Interface changes in a nanobody modelled against sulfide dehydrogenase

The starting design was a 119-residue nanobody that sat against a patch of loops and helical residues on sulfide dehydrogenase from Candidatus Pelagibacterales, using all three CDRs and part of its framework. All structures, and the effect of every change, were inferred by computation rather than measured.

The target sequence was: MKKNNFFYSLIVISILSFIPVKADQKFDLGKDLFLNKGNCAMCHMLADAQSSGMIGPNLNELRPDKMIIENVVKNGIGVMPAFEGMLSSEEIEAVAHYVSIAANN

The starting nanobody sequence was: QVQLQESGGGLVQAGGSLRLSCAASGFTFGIWLMGWYRQAPGKEREFVAAILSDDSIKYADSVKGRFTISRDNAKNTVYLQMNSLKPEDTAVYYCAALGPSPSGMNRYWGQGTQVTVSS

Predicted starting complex, target first:
Amino acid sequence: MKKNNFFYSLIVISILSFIPVKADQKFDLGKDLFLNKGNCAMCHMLADAQSSGMIGPNLNELRPDKMIIENVVKNGIGVMPAFEGMLSSEEIEAVAHYVSIAANN
Amino acid sequence: QVQLQESGGGLVQAGGSLRLSCAASGFTFGIWLMGWYRQAPGKEREFVAAILSDDSIKYADSVKGRFTISRDNAKNTVYLQMNSLKPEDTAVYYCAALGPSPSGMNRYWGQGTQVTVSS
Repeated sequence: MKKNNFFYSLIVISILSFIPVKADQKFDLGKDLFLNKGNCAMCHMLADAQSSGMIGPNLNELRPDKMIIENVVKNGIGVMPAFEGMLSSEEIEAVAHYVSIAANN
Repeated sequence: QVQLQESGGGLVQAGGSLRLSCAASGFTFGIWLMGWYRQAPGKEREFVAAILSDDSIKYADSVKGRFTISRDNAKNTVYLQMNSLKPEDTAVYYCAALGPSPSGMNRYWGQGTQVTVSS
């Protein structure tokens, strides 16, 4: 049955083409922090995170750049708390990386 | 251990009122936010109202003018006065809190209390 063997070989090649190249680890960390350690989704809408928070600004509308996000997350602004001391500098950068990308989707 | 205990849910006729309570205990580093979320069958949990640590208050647009959130600072207890209730307010109401800690901004939920508004 030569067609079955050929079809099986094509399926194997297709499966190998879906083996992910090393994903953006900072994006994945930032999303996890947004949802869990930082609980940013409680206050912010961000479509990629499937969050619908209404206390803070909608991040898909605001579309902040990474440096602004880092500064605001570190230091707080208005009613948004400062996360310095709760998140490390590396974790704050990861959240900012994630949000800066996800807000433009 | 952190606990949030809701009470005051029940069955009420449209146009009626209910008052929900949520008592918080076990927070070591304070409470940044206390408030209410709700979840209707087949829908995602949605924001209703919150009081922040600076005493600012936020409401969802769908409840403004009908619901009032308040806090008893001495008891770490928040209340949701729900007036002019509509069938679309039917949901499980969850008390929520955000508490700071050295390891993050921690989120807590109560067990939920059912509010049913009949037409």

Residues were numbered sequentially along each chain, not by an antibody scheme. The nanobody gathered Y37, L98, R107 and W109 around target M42, with Y37 also hydrogen bonding to its backbone. Binder W32 lay against target C43 and P81, while binder F47, L52 and K58 covered target I55. In CDR3, M105 made backbone hydrogen bonds to target K37 and N39 and rested against target P81, F83 and M86. Each mutant was made from the best design so far, termed the parent sequence.

The first mutant changed L to D at position 52 and S to G at position 56, and what this did to the binder was to lower its predicted affinity sharply. In CDR2, L52 had rested on target I55 and V79, while S56 had only grazed V79. The mutant could not be placed reliably, perhaps because a carboxylate is costly to bury against hydrophobic side chains.

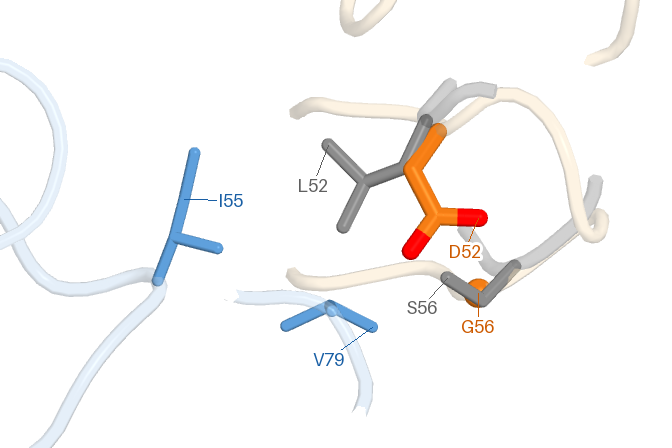
L to D at position 52 and S to G at position 56 are shown near target I55 and V79, with old side chains gray, new ones orange and target residues blue. Throughout, dashed lines are the polar contacts of just the one model drawn; the text goes by what most predictions agree on, which may be fewer bonds.

The mutant with P to A at position 102, G to Y at position 104 and M to I at position 105, modelled in complex with the target, was seemingly a far weaker binder. No dependable pose emerged. Of these CDR3 residues, only M105 had been closely engaged. A branched isoleucine may have fitted its site poorly, although replacing a proline and a glycine could also have reshaped the loop.

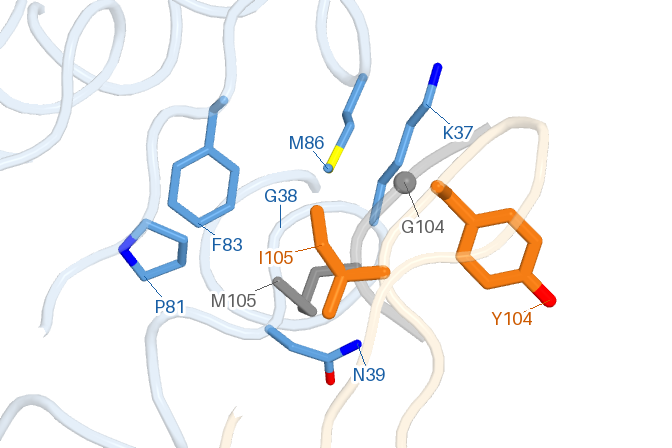
M to I at position 105 and G to Y at position 104 are shown with target K37, N39, F83 and M86.

Under evaluation next were W to A at position 32, D to W at position 54 and S to L at position 56, and the result was predicted to bind much more loosely than the parent sequence. The complex was left unresolved. Alanine could hardly reproduce the broad contact that the CDR1 tryptophan had made with target C43 and P81, and larger CDR2 side chains at the fringe of target V79 evidently did not compensate.

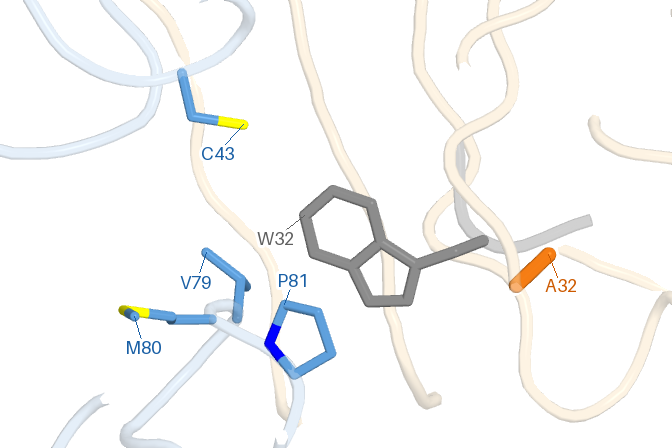
W to A at position 32 is shown with target C43, V79, M80 and P81.

Our model suggested that K to Y at position 58 and S to G at position 103 greatly enhanced recognition of the target. In CDR2, Y58 lay against target I55 as the lysine had, plausibly offering it a broader nonpolar face. Position 103 in CDR3 remained at the margin of target K37 and M86. Elsewhere, binder R107 gained a hydrogen bond to target N39, and binder L52 lost contact with I55. The contributions of the two changes could not be separated, and both entered the parent sequence.

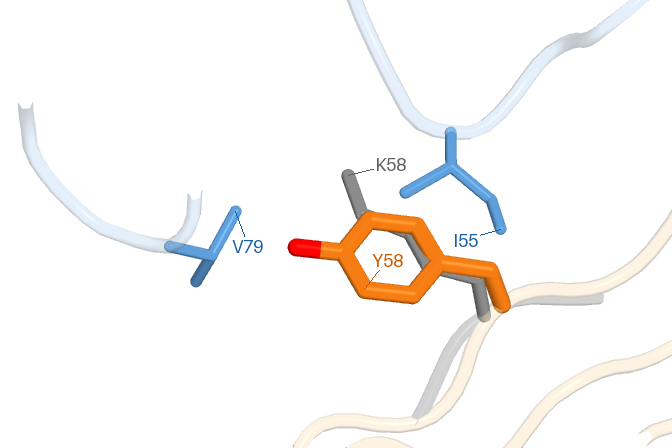
K to Y at position 58 is shown with target I55 and V79.

With Y to L at position 58, S to T at position 101 and P to Q at position 102, the nanobody was expected to bind far less avidly. It had no convincing placement. The changes removed the aromatic ring from target I55 and altered two CDR3 residues that had skimmed target G85 and M86, so either poorer packing or a looser loop could have been responsible.

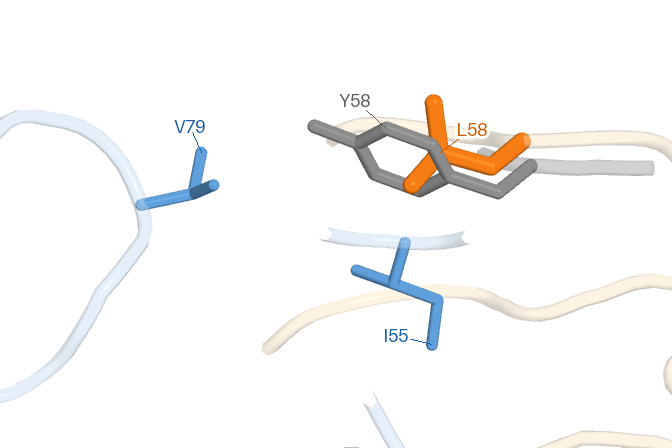
Y to L at position 58 is shown with target I55 and V79.

The effect of Y to R at position 58, S to R at position 101 and R to Q at position 107 was a steep fall in predicted affinity. In the parent sequence, Y58 had covered target I55, and R107 had hydrogen bonded to target N39 while lying along M42. A charge beside I55 and a shorter side chain at 107 may have undone both regions, but the pose was too uncertain to show this.

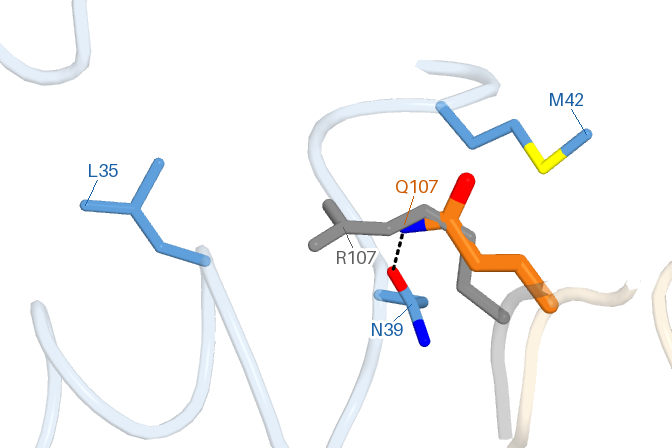
R to Q at position 107 is shown with target L35, N39 and M42.

Modelled with the target, the mutant carrying L to Y at position 33, S to D at position 101 and G to Y at position 104 appeared a much weaker binder. Its position could not be established. L33 in CDR1 had only brushed target C43 and I55, whereas G104 in this parent sequence shared a backbone hydrogen bond with target M86. Tyrosine may have disfavored a backbone shape that glycine allowed.

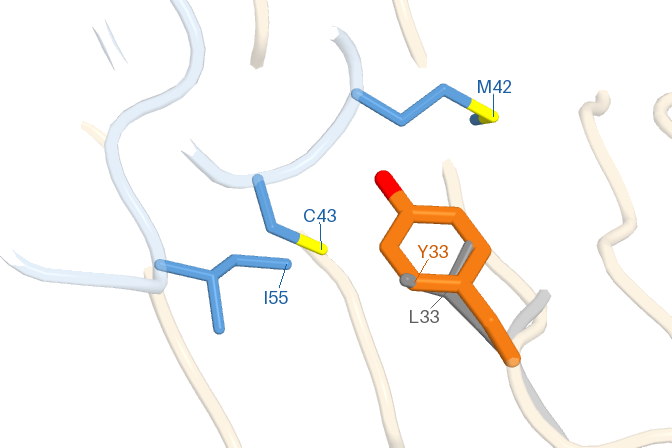
L to Y at position 33 is shown with target M42, C43 and I55.

When A to E at position 50, S to F at position 101 and G to V at position 103 were evaluated, the computed result was a far looser binder than the parent sequence. No credible complex was obtained. The small A50 of CDR2 had sat just at the edge of target I55, where glutamate would add both bulk and charge, and the larger CDR3 residues may also have strained their loop.

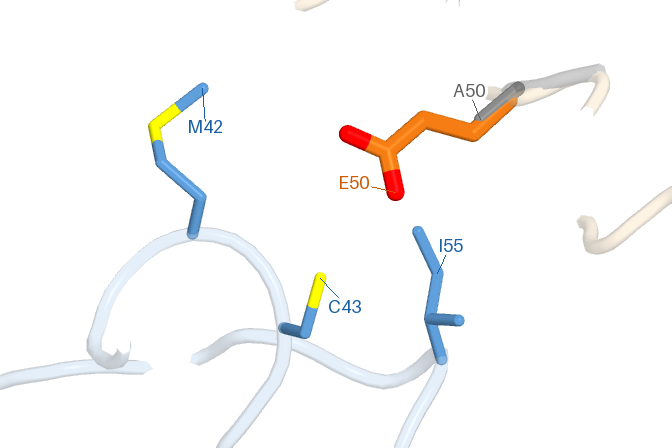
A to E at position 50 is overlaid on the parent pose, with target M42, C43 and I55.

Our model indicated that W to Q at position 32, L to K at position 52 and S to G at position 101 severely hindered recognition. New contacts could not be assigned with confidence. W32 had covered target C43 and P81, and L52 had met target V79, so polar replacements probably suited this nonpolar surface poorly.

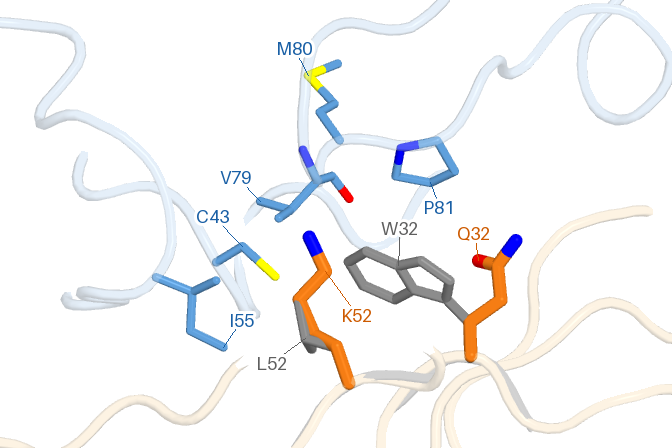
W to Q at position 32 and L to K at position 52 are overlaid on the parent pose, with target C43, I55, V79 and P81.

With L to I at position 98, S to R at position 101 and R to Y at position 107, the nanobody was predicted to bind much less avidly. It found no reliable pose. L98 and R107 had both lain against target M42. Isoleucine branches nearer the backbone than leucine, and tyrosine lacks the flexible reach that arginine had toward target N39, so either could have spoiled the fit.

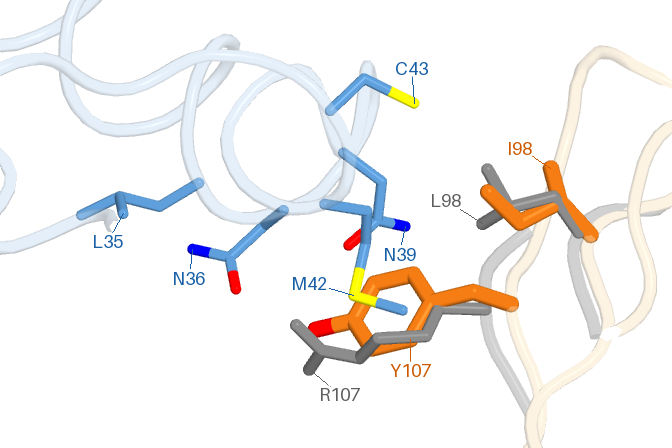
R to Y at position 107 and L to I at position 98 are overlaid on the parent pose, with target L35, N39, M42 and C43.

What the single change of P to K at position 100 did was to raise predicted affinity. The CDR3 proline had touched target M86, whereas lysine reached both M86 and P81, presumably through its long aliphatic stem. Binder F47 gained a backbone hydrogen bond to target S52, binder A50 closed onto target I55, and binder M105 exchanged its contacts with target P81 and M86 for contact with G38. The benefit may therefore have come from a wider settling of the interface. This mutant became the parent sequence.

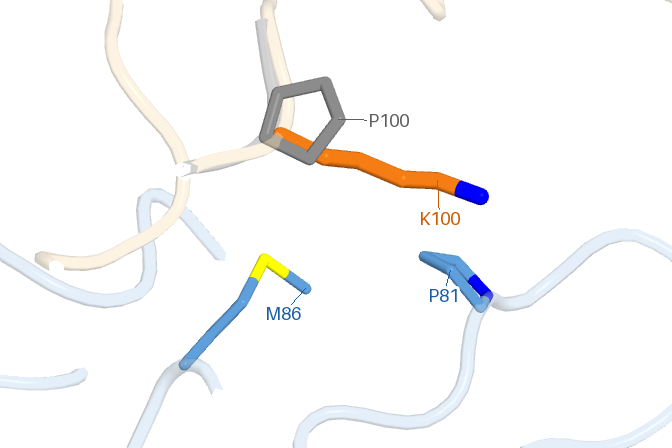
P to K at position 100 is shown with target P81 and M86.

The mutant with G to V at position 99, K to P at position 100 and G to R at position 103 was, as modelled in the complex, seemingly a stronger binder. The restored proline met target M86 but not P81, and binder M105 regained M86. V99 made no lasting target contact, and R103 only grazed target K37 and M86, so the contacts did not readily explain the gain. An effect on CDR3 conformation was possible. All three changes were carried forward.

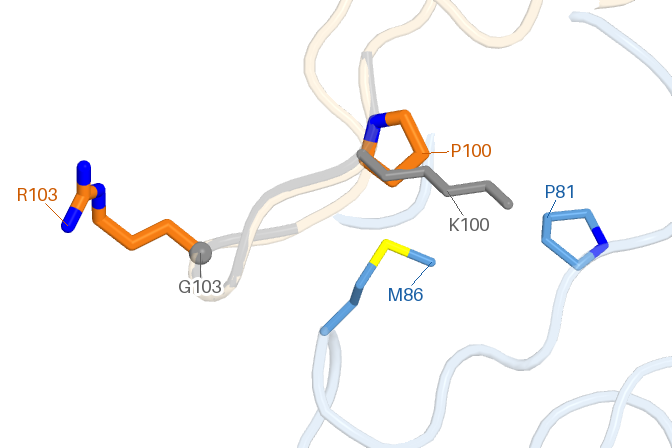
K to P at position 100 and G to R at position 103 are shown with target P81 and M86.

M to K at position 105 was evaluated alone, and the resulting binder was predicted to be far looser than the parent sequence. Methionine had nestled against target G38, F83 and M86, with its backbone bonded to K37 and N39. The mutant adopted a different pose, in which lysine merely brushed target E61. The largely nonpolar site probably could not accommodate a charged side chain.

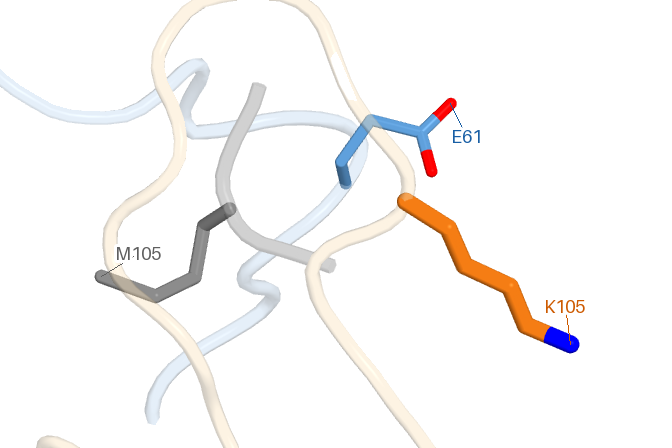
M to K at position 105 is shown with target E61, with the parent binder overlaid on the mutant pose.

Our model suggested that Y to L at position 58 and G to K at position 104 strongly hindered recognition. L58 still met target I55, and K104 now leaned on target K37. However, binder A50 left I55, and binder F47 lost its contact with target G53 and its hydrogen bond to S52. Binder R45 bonded to S52 instead, and binder M105 added contact with target N39. These new contacts apparently did not make up for the disturbance around I55 or the loss of glycine.

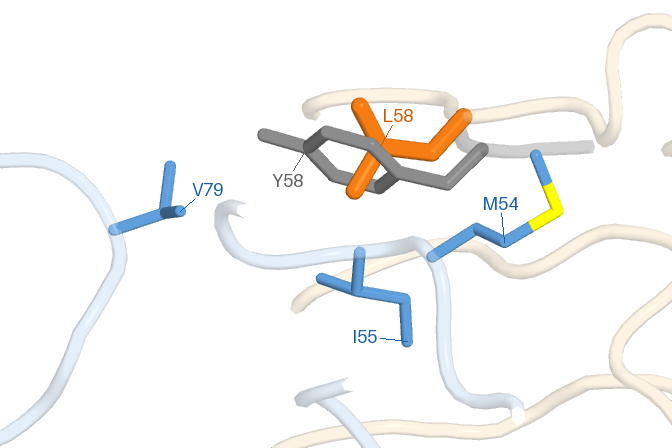
Y to L at position 58 is shown with target M54, I55 and V79.

With L to I at position 52, S to L at position 56 and P to I at position 100, the nanobody was expected to bind far less avidly. The CDR2 contacts with target V79 were much as before, and binder W32 now reached it too. I100, however, lay on target P81 instead of M86, while binder M105 lost its backbone bond to target K37 and its packing against G38 and M86. This loosening of CDR3 was a likely cause.

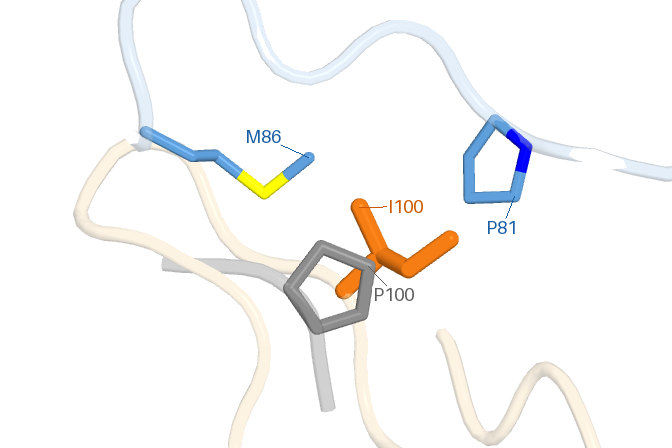
P to I at position 100 is shown with target P81 and M86.

The effect of D to Y at position 54 and S to A at position 56 was to lower predicted affinity, though less drastically. Both CDR2 residues had lightly touched target V79, and neither replacement kept a steady contact. Binder F47 also lost target G53. Greater hydrophobicity at this edge thus appeared to bring no useful packing.

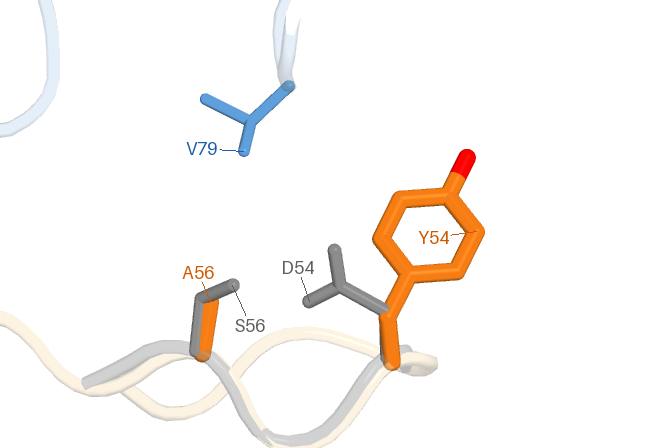
D to Y at position 54 and S to A at position 56 are shown with target V79.

The mutant with A to F at position 50, L to V at position 98 and R to Y at position 107, once modelled, seemed a far weaker binder. It could not be positioned with confidence. Phenylalanine may have been too large where A50 met target I55, valine too short to replace L98 on target M42, and tyrosine unable to preserve the bond from R107 to target N39.

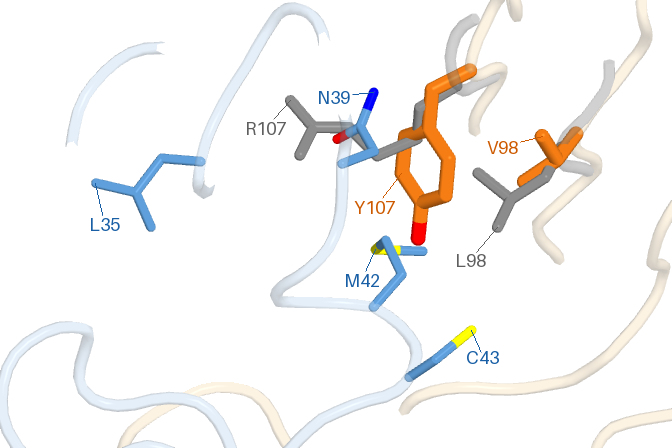
R to Y at position 107 and L to V at position 98 are overlaid on the parent pose, with target L35, N39, M42 and C43.

The best design overall differed from the start by K to Y at position 58, G to V at position 99 and S to R at position 103. It was predicted to bind far better than the starting design, with a confidently modelled interface.

Its sequence was: QVQLQESGGGLVQAGGSLRLSCAASGFTFGIWLMGWYRQAPGKEREFVAAILSDDSIYYADSVKGRFTISRDNAKNTVYLQMNSLKPEDTAVYYCAALVPSPRGMNRYWGQGTQVTVSS

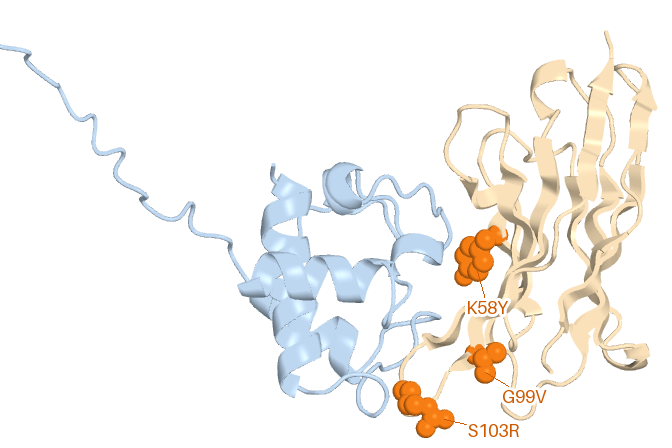
The whole final complex is shown with the target pale blue, the binder pale orange and the side chains that differ from the start as orange spheres.

Taken together, the predictions favored a binder that covered the target's nonpolar side chains and hydrogen bonded alongside them. Target I55 was served by aromatic F47 and Y58 and a small A50, target V79 by aliphatic L52, and target C43 and P81 by the large ring of W32. Target M42 was enclosed by Y37, L98, W109 and R107, whose long polar side chain also bonded to target N39. The clearest individual preference was for methionine over lysine at binder position 105, beside target F83 and M86. Position 100 accepted proline or lysine, and position 103 accepted glycine or arginine.

The predictions argued against charge at binder position 105 and, less certainly because the changes came in groups, against charge at 50 or 52, bulk at 50 or 104, hydrophobic replacements at 54 and 56, and the loss of W32, Y58, L98 or R107. They favored keeping those packing residues in place, with a CDR3 that held the backbone of M105 against target K37 and N39.